Biochemist: The target is a viral histone-like protein from Alicyclobacillus: MTKTELVAEIAARTGLKQSQVWQTLNSLCEVATERLQAGEDVALPPLGKFRYVVRAARQGRNPKTGETIEIPEKATVRFLPSSALKGRVN

The starting nanobody, numbered sequentially along its chain, is: EVQLVESGGGLVQPGGSLRLSCAASGYTDSIAIMGWYRQAPGKGREFVAAILRSGNANYADSVKGRFTISRDNSKNTVYLQMNSLRAEDTAVYYCAARGYPEGGYGYWGQGTQVTVSS

Structural biologist: All structures and binding effects here come from computation, not measurement.

Biochemist: The nanobody's Glu102, in CDR3, forms a salt bridge with target Arg51. What about aspartate in its place?

Structural biologist: Predicted affinity holds steady, so the starting design remains our reference. The shorter acid still reaches target Arg51, suggesting that either length serves.

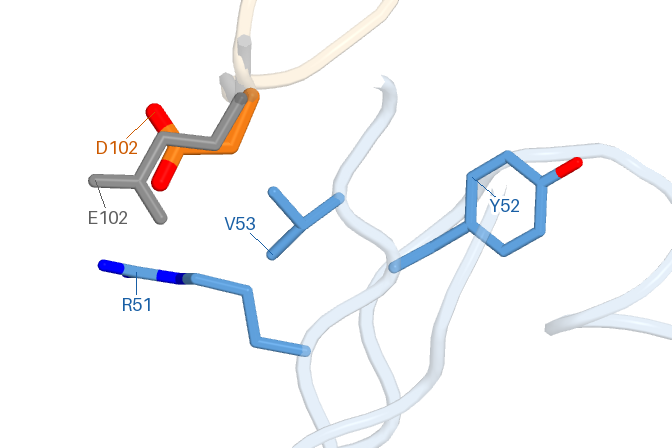
Aspartate (orange) in place of Glu102 (gray), with target Arg51, Tyr52 and Val53 (blue). Each close-up shows one of several predicted models, with close polar atoms joined by dashes; the description keeps to bonds found in a majority of the models.

Biochemist: Next come alanine in place of Ser54, serine in place of Gly103 and aspartate in place of Tyr105. Ser54 hydrogen-bonds to target Glu73, Gly103 grazes target Gly39, and Tyr105 contacts target Ala38 and Glu40.

Structural biologist: Predicted affinity falls sharply, with no reliable pose. Removing a hydroxyl and putting an acid near target Glu40 could both hurt.

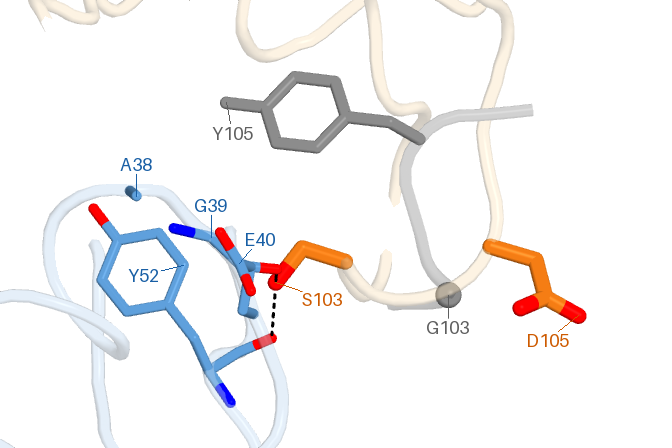
Serine in place of Gly103 and aspartate in place of Tyr105, with target Ala38, Gly39 and Glu40.

Biochemist: And phenylalanine in place of both Leu52 and Gly103, with aspartate in place of Tyr100? Leu52 rests against target Glu73; Tyr100 hydrogen-bonds to that glutamate and covers target Val54, Arg55 and Ala56.

Structural biologist: That comes out far behind in the prediction, without a trustworthy placement. Crowding or charge repulsion might be responsible.

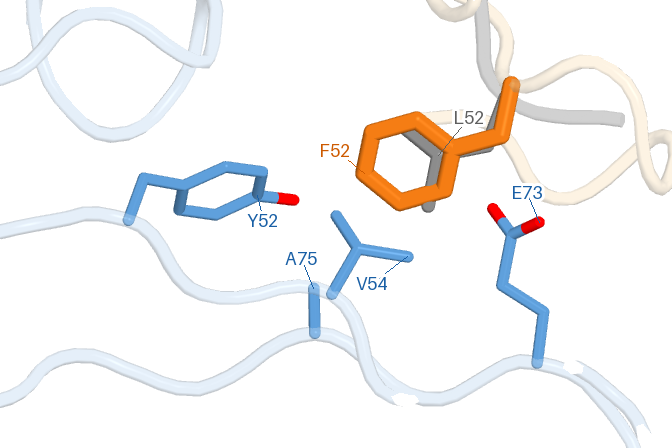
Phenylalanine in place of Leu52, with target Val54 and Glu73.

Biochemist: Suppose we put aspartate in place of Arg53, asparagine in place of Arg98 and tyrosine in place of Glu102. Arg53 brushes target Glu73, Arg98 hydrogen-bonds to the backbone of target Gly39 and Tyr52, and Glu102 supplies the salt bridge.

Structural biologist: Predicted affinity falls steeply, and the pose is uncertain. Tyrosine cannot form that bridge, and asparagine probably lacks arginine's reach.

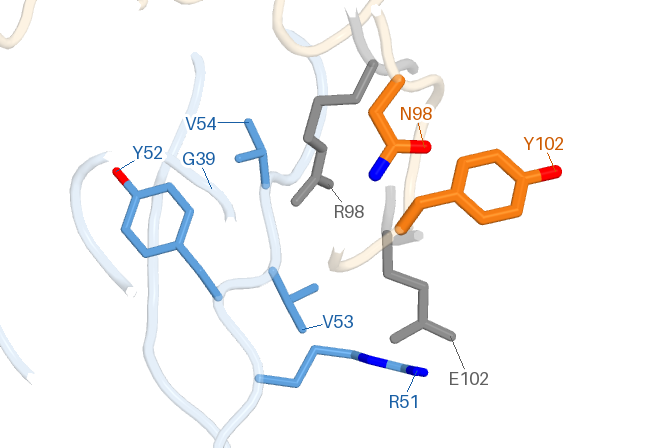
Tyrosine in place of Glu102 and asparagine in place of Arg98, with target Gly39, Arg51 and Tyr52.

Biochemist: What about lysine in place of Arg53, tyrosine in place of Arg98, and serine in place of Asn58, which hydrogen-bonds to target Gln37's backbone?

Structural biologist: It lands far behind in the prediction, with no dependable pose. Losing Arg98's backbone bonds is a plausible cause, though never isolated.

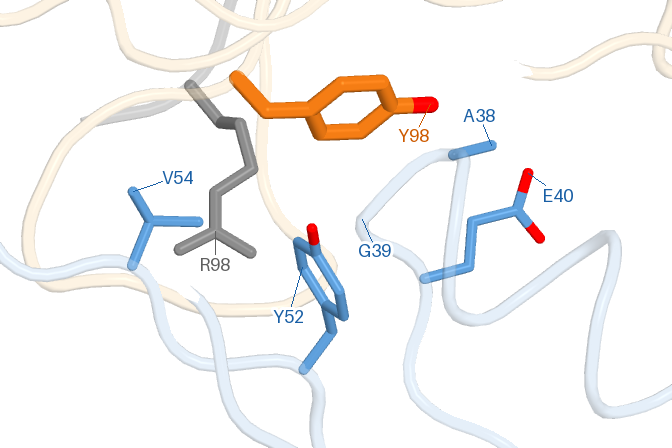
Tyrosine in place of Arg98, with target Gly39 and Tyr52.

Biochemist: Now take glutamate in place of Ala50, which skims target Ala38, valine in place of the hydrogen-bonding Ser54, and aspartate in place of Glu102.

Structural biologist: Predicted affinity falls a long way, and no convincing complex emerges. The aspartate was tolerated alone, so suspicion rests on the other changes, perhaps a buried charge or the missing hydroxyl.

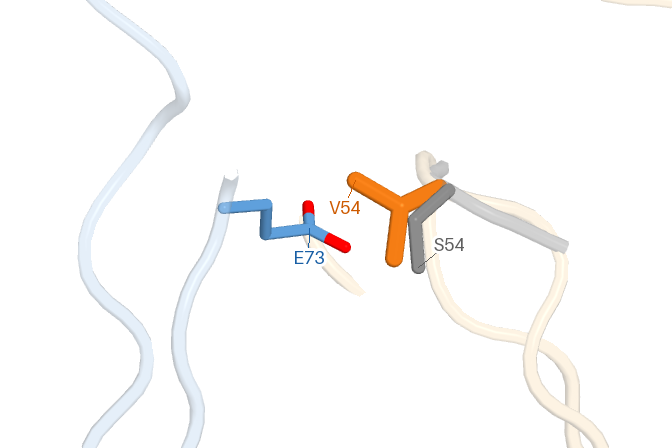
Valine in place of Ser54, laid onto the reference pose beside target Glu73.

Biochemist: How about leucine in place of Ile33, isoleucine in place of Leu52 and aspartate in place of Glu102? Ile33, in CDR1, lies against target Tyr52 and Val54.

Structural biologist: This design comes out ahead in the prediction and becomes the reference, carrying all three changes. Leu33 touches only target Tyr52, while Ile52 and Asp102 keep their predecessors' contacts. The nanobody's Tyr100 now also leans on target Glu73, so the fit may have subtly improved.

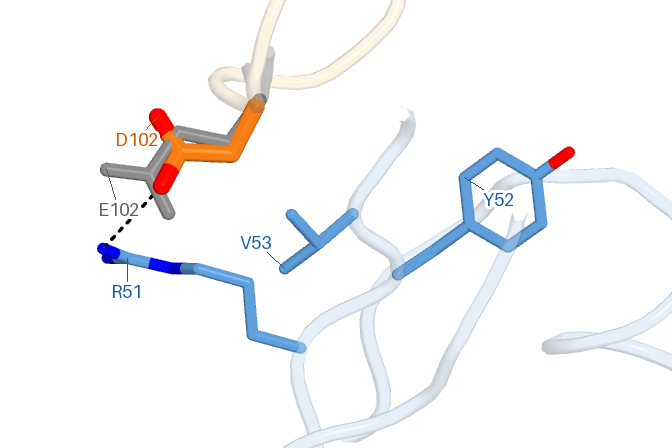
Aspartate in place of Glu102, with target Arg51, Tyr52 and Val53.

Biochemist: Gly104 has no consistent target contact. What does lysine in its place do?

Structural biologist: Predicted affinity barely moves, and the reference stays. Despite small contact shifts elsewhere, the lysine finds no regular partner, which probably explains the tolerance.

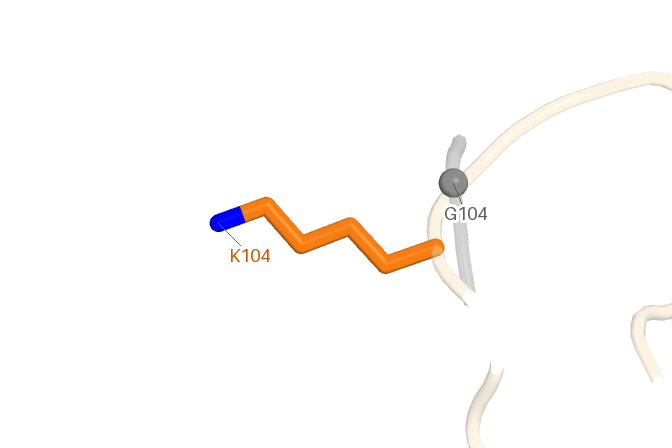
Lysine in place of Gly104, with no target residue close enough to draw.

Biochemist: Consider methionine in place of Leu33, histidine in place of Asn58 and glycine in place of Tyr105. The old residues contact target Tyr52, Gln37 and Ala38, respectively.

Structural biologist: In the prediction, that comes out far behind. Methionine adds contacts with target Ala38 and Gly39, but the nanobody loses hydrogen bonds from positions 58, 98 and 105 to the target backbone. Extra packing apparently cannot compensate.

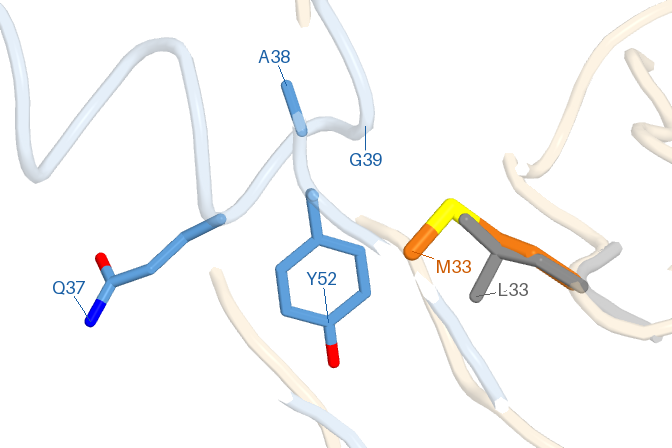
Methionine in place of Leu33, with target Ala38, Gly39 and Tyr52.

Biochemist: And aspartate in place of Ser54, the CDR2 partner of target Glu73?

Structural biologist: Predicted affinity is essentially unchanged, so serine stays. The backbone hydrogen bond survives, while the side-chain bond gives way to neighbouring negative charges. The hydroxyl therefore seems dispensable, weakening that explanation for the earlier losses.

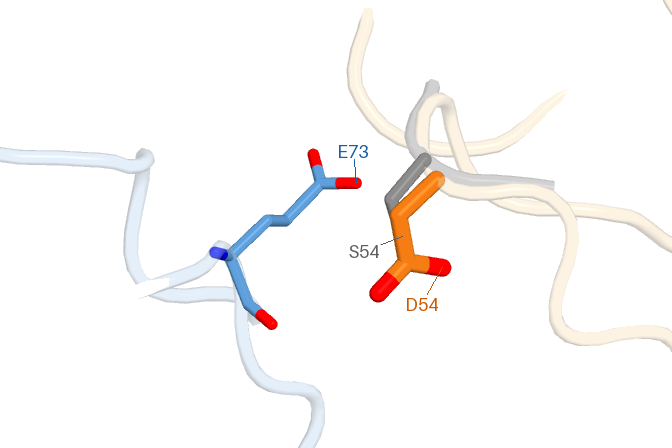
Aspartate in place of Ser54, with target Glu73.

Biochemist: Next are isoleucine in place of Leu33, leucine in place of Tyr100 and serine in place of Asp102. Those positions meet target Tyr52, the target's Val54 to Ala56 stretch plus Glu73, and target Arg51, respectively.

Structural biologist: Predicted affinity falls heavily. Ile33 regains target Val54, but Leu100 touches only that valine, the salt bridge disappears, and the nanobody's Pro101 loses its backbone bond. CDR3 has probably lost too much of its grip.

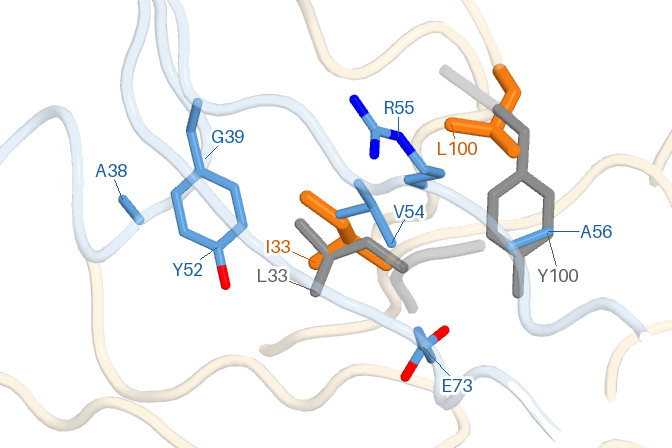
Leucine in place of Tyr100 and isoleucine in place of Leu33, with target Tyr52, Val54 and Glu73.

Biochemist: What of glutamate in place of Ile52, serine in place of Arg98 and tryptophan in place of Tyr100? Ile52 and Tyr100 both touch target Glu73, and Arg98 bonds to target Tyr52's backbone.

Structural biologist: The prediction puts it far behind, with no credible pose. Arg98 is gone again, although an acid near target Glu73 or the larger ring could contribute.

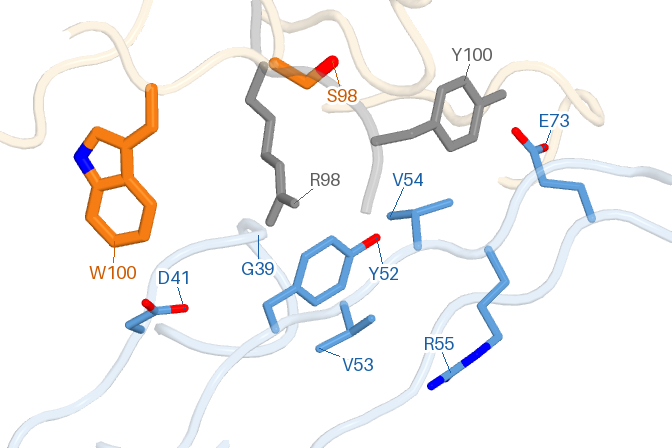
Tryptophan in place of Tyr100 and serine in place of Arg98, laid onto the reference pose near target Tyr52, Val54 and Glu73.

Biochemist: What about just isoleucine in place of Leu33, which sits against target Tyr52?

Structural biologist: Predicted affinity falls. Isoleucine adds target Val54, yet the nanobody's Tyr100 stops packing against target Glu73. Leucine's branching may accommodate CDR3 better, suggesting it contributed to the earlier gain.

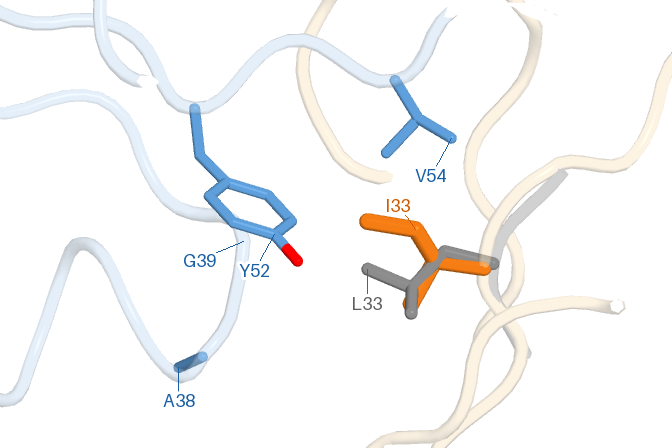
Isoleucine in place of Leu33, with target Tyr52 and Val54.

Biochemist: Then methionine in place of Leu33, proline in place of Asp102 and phenylalanine in place of Tyr105? The old residues engage target Tyr52, Arg51 and Ala38, respectively.

Structural biologist: It comes out behind in the prediction. Methionine adds target Gly39, but proline touches target Arg51 without a salt bridge, and phenylalanine cannot hydrogen-bond to target Ala38. The nanobody's Tyr100 also releases target Glu73. These polar losses probably outweigh the added packing.

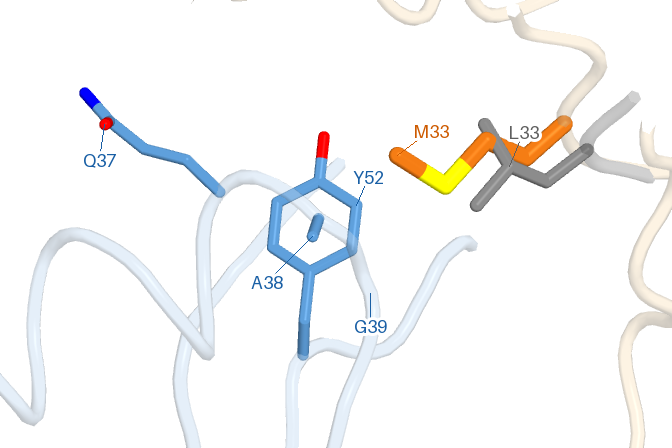
Methionine in place of Leu33, with target Gly39 and Tyr52.

Biochemist: Pro101 shares a backbone hydrogen bond with target Val54. What happens with aspartate in its place?

Structural biologist: Predicted affinity rises, making this the reference. Asp101 forms a salt bridge with target Arg51 and touches target Val53. The nanobody's Tyr100 takes over the backbone bond to target Val54, giving up target Arg55 and Glu73, while its Gly103 bonds to target Asp41's backbone. Removing proline's constraint may let CDR3 settle along the target strand, with the new charge securing it.

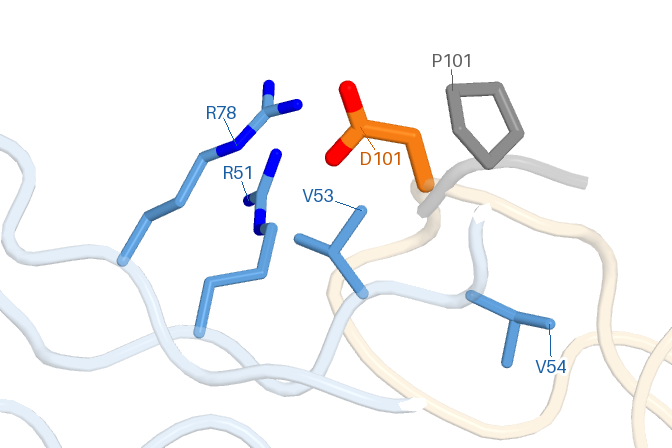
Aspartate in place of Pro101, with target Arg51, Val53 and Val54.

Biochemist: Now threonine in place of both Ile52 and Tyr100, and tryptophan in place of Tyr105? Ile52 touches target Glu73, Tyr100 target Val54 and Ala56, and Tyr105 target Ala38.

Structural biologist: Predicted affinity falls markedly. Thr52 gains a hydrogen bond to target Glu73, but Thr100 misses target Ala56, and Trp105 keeps its hydrogen bond without the packing. Asp101's salt bridge and Gly103's backbone bond vanish too, suggesting a displaced CDR3.

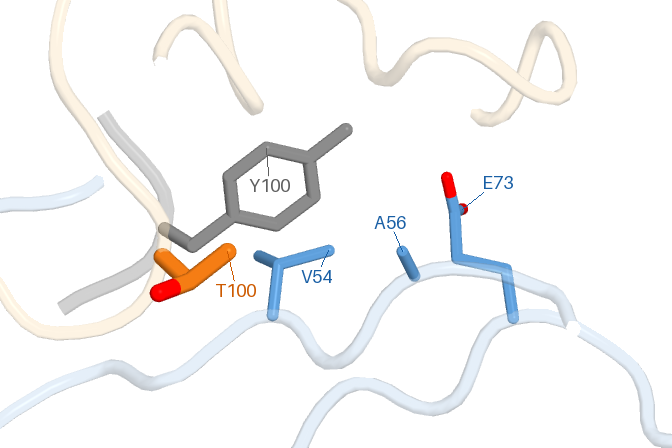
Threonine in place of Tyr100, with target Val54, Ala56 and Glu73.

Biochemist: And only asparagine in place of Tyr100, whose ring covers target Val54 and Ala56?

Structural biologist: The prediction has it about level, so tyrosine stays. Asparagine keeps the backbone pairing with target Val54 and adds a side-chain bond to that backbone, perhaps offsetting the lost packing and Gly103's lost bond.

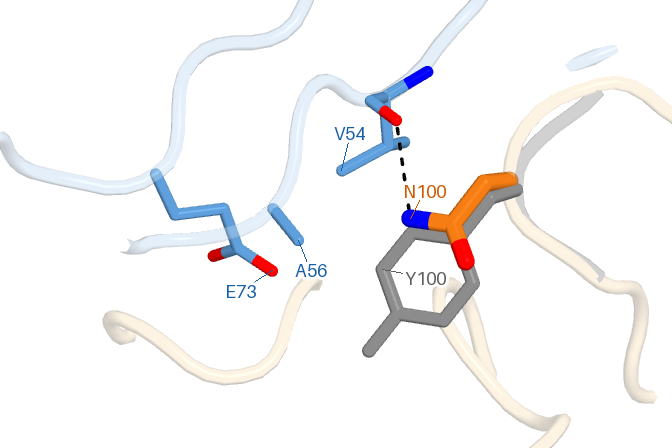
Asparagine in place of Tyr100, with target Val54, Ala56 and Glu73.

Biochemist: What about leucine in place of Ile52, beside target Glu73?

Structural biologist: Predicted affinity stays about the same, as does the reference. Leucine also reaches target Val54, and CDR3 trades a few contacts. Either isomer seems to fit.

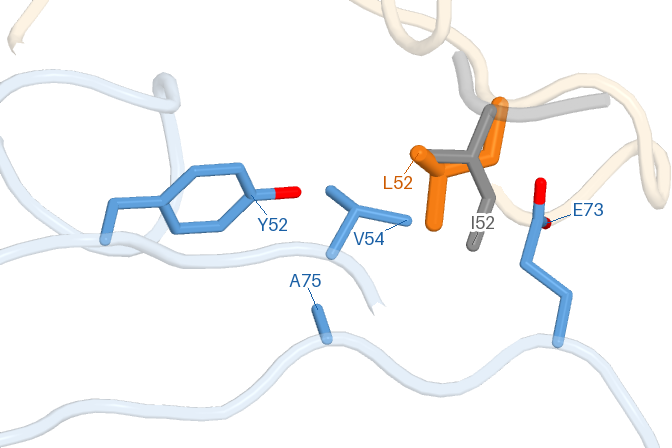
Leucine in place of Ile52, with target Val54 and Glu73.

Biochemist: Which design is best overall?

Structural biologist: The one with Leu33, Ile52, Asp101 and Asp102. It comes out far ahead of the start in the prediction, with a moderately confident interface: EVQLVESGGGLVQPGGSLRLSCAASGYTDSIALMGWYRQAPGKGREFVAAIIRSGNANYADSVKGRFTISRDNSKNTVYLQMNSLRAEDTAVYYCAARGYDDGGYGYWGQGTQVTVSS

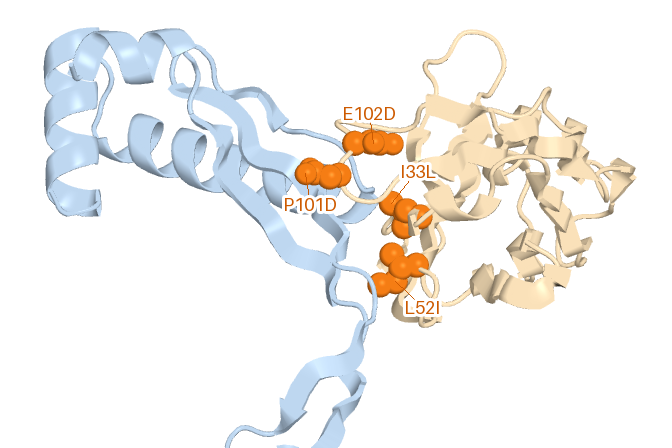
The final complex, with the target pale blue, the nanobody pale orange and changed side chains as orange spheres.

Biochemist: So what does this target want from a binder?

Structural biologist: The predictions favor a CDR3 that pairs with the backbone of target Val54 and offers an acid to target Arg51, best supplied here by Asp101. On the nanobody, they prefer leucine to isoleucine at 33, against target Tyr52, and accept either at 52. Position 100 takes tyrosine for packing or asparagine for hydrogen bonding, while 54 and 104 have some latitude.

They also favor keeping the nanobody's Asn58, Arg98 and Tyr105, which hydrogen-bond to the target backbone, although these were only changed in combinations. Its framework Tyr37 and Phe47 add contacts with target Glu40 and Ala38. Avoid leaving target Arg51 without an acidic partner or trading those backbone bonds for extra packing.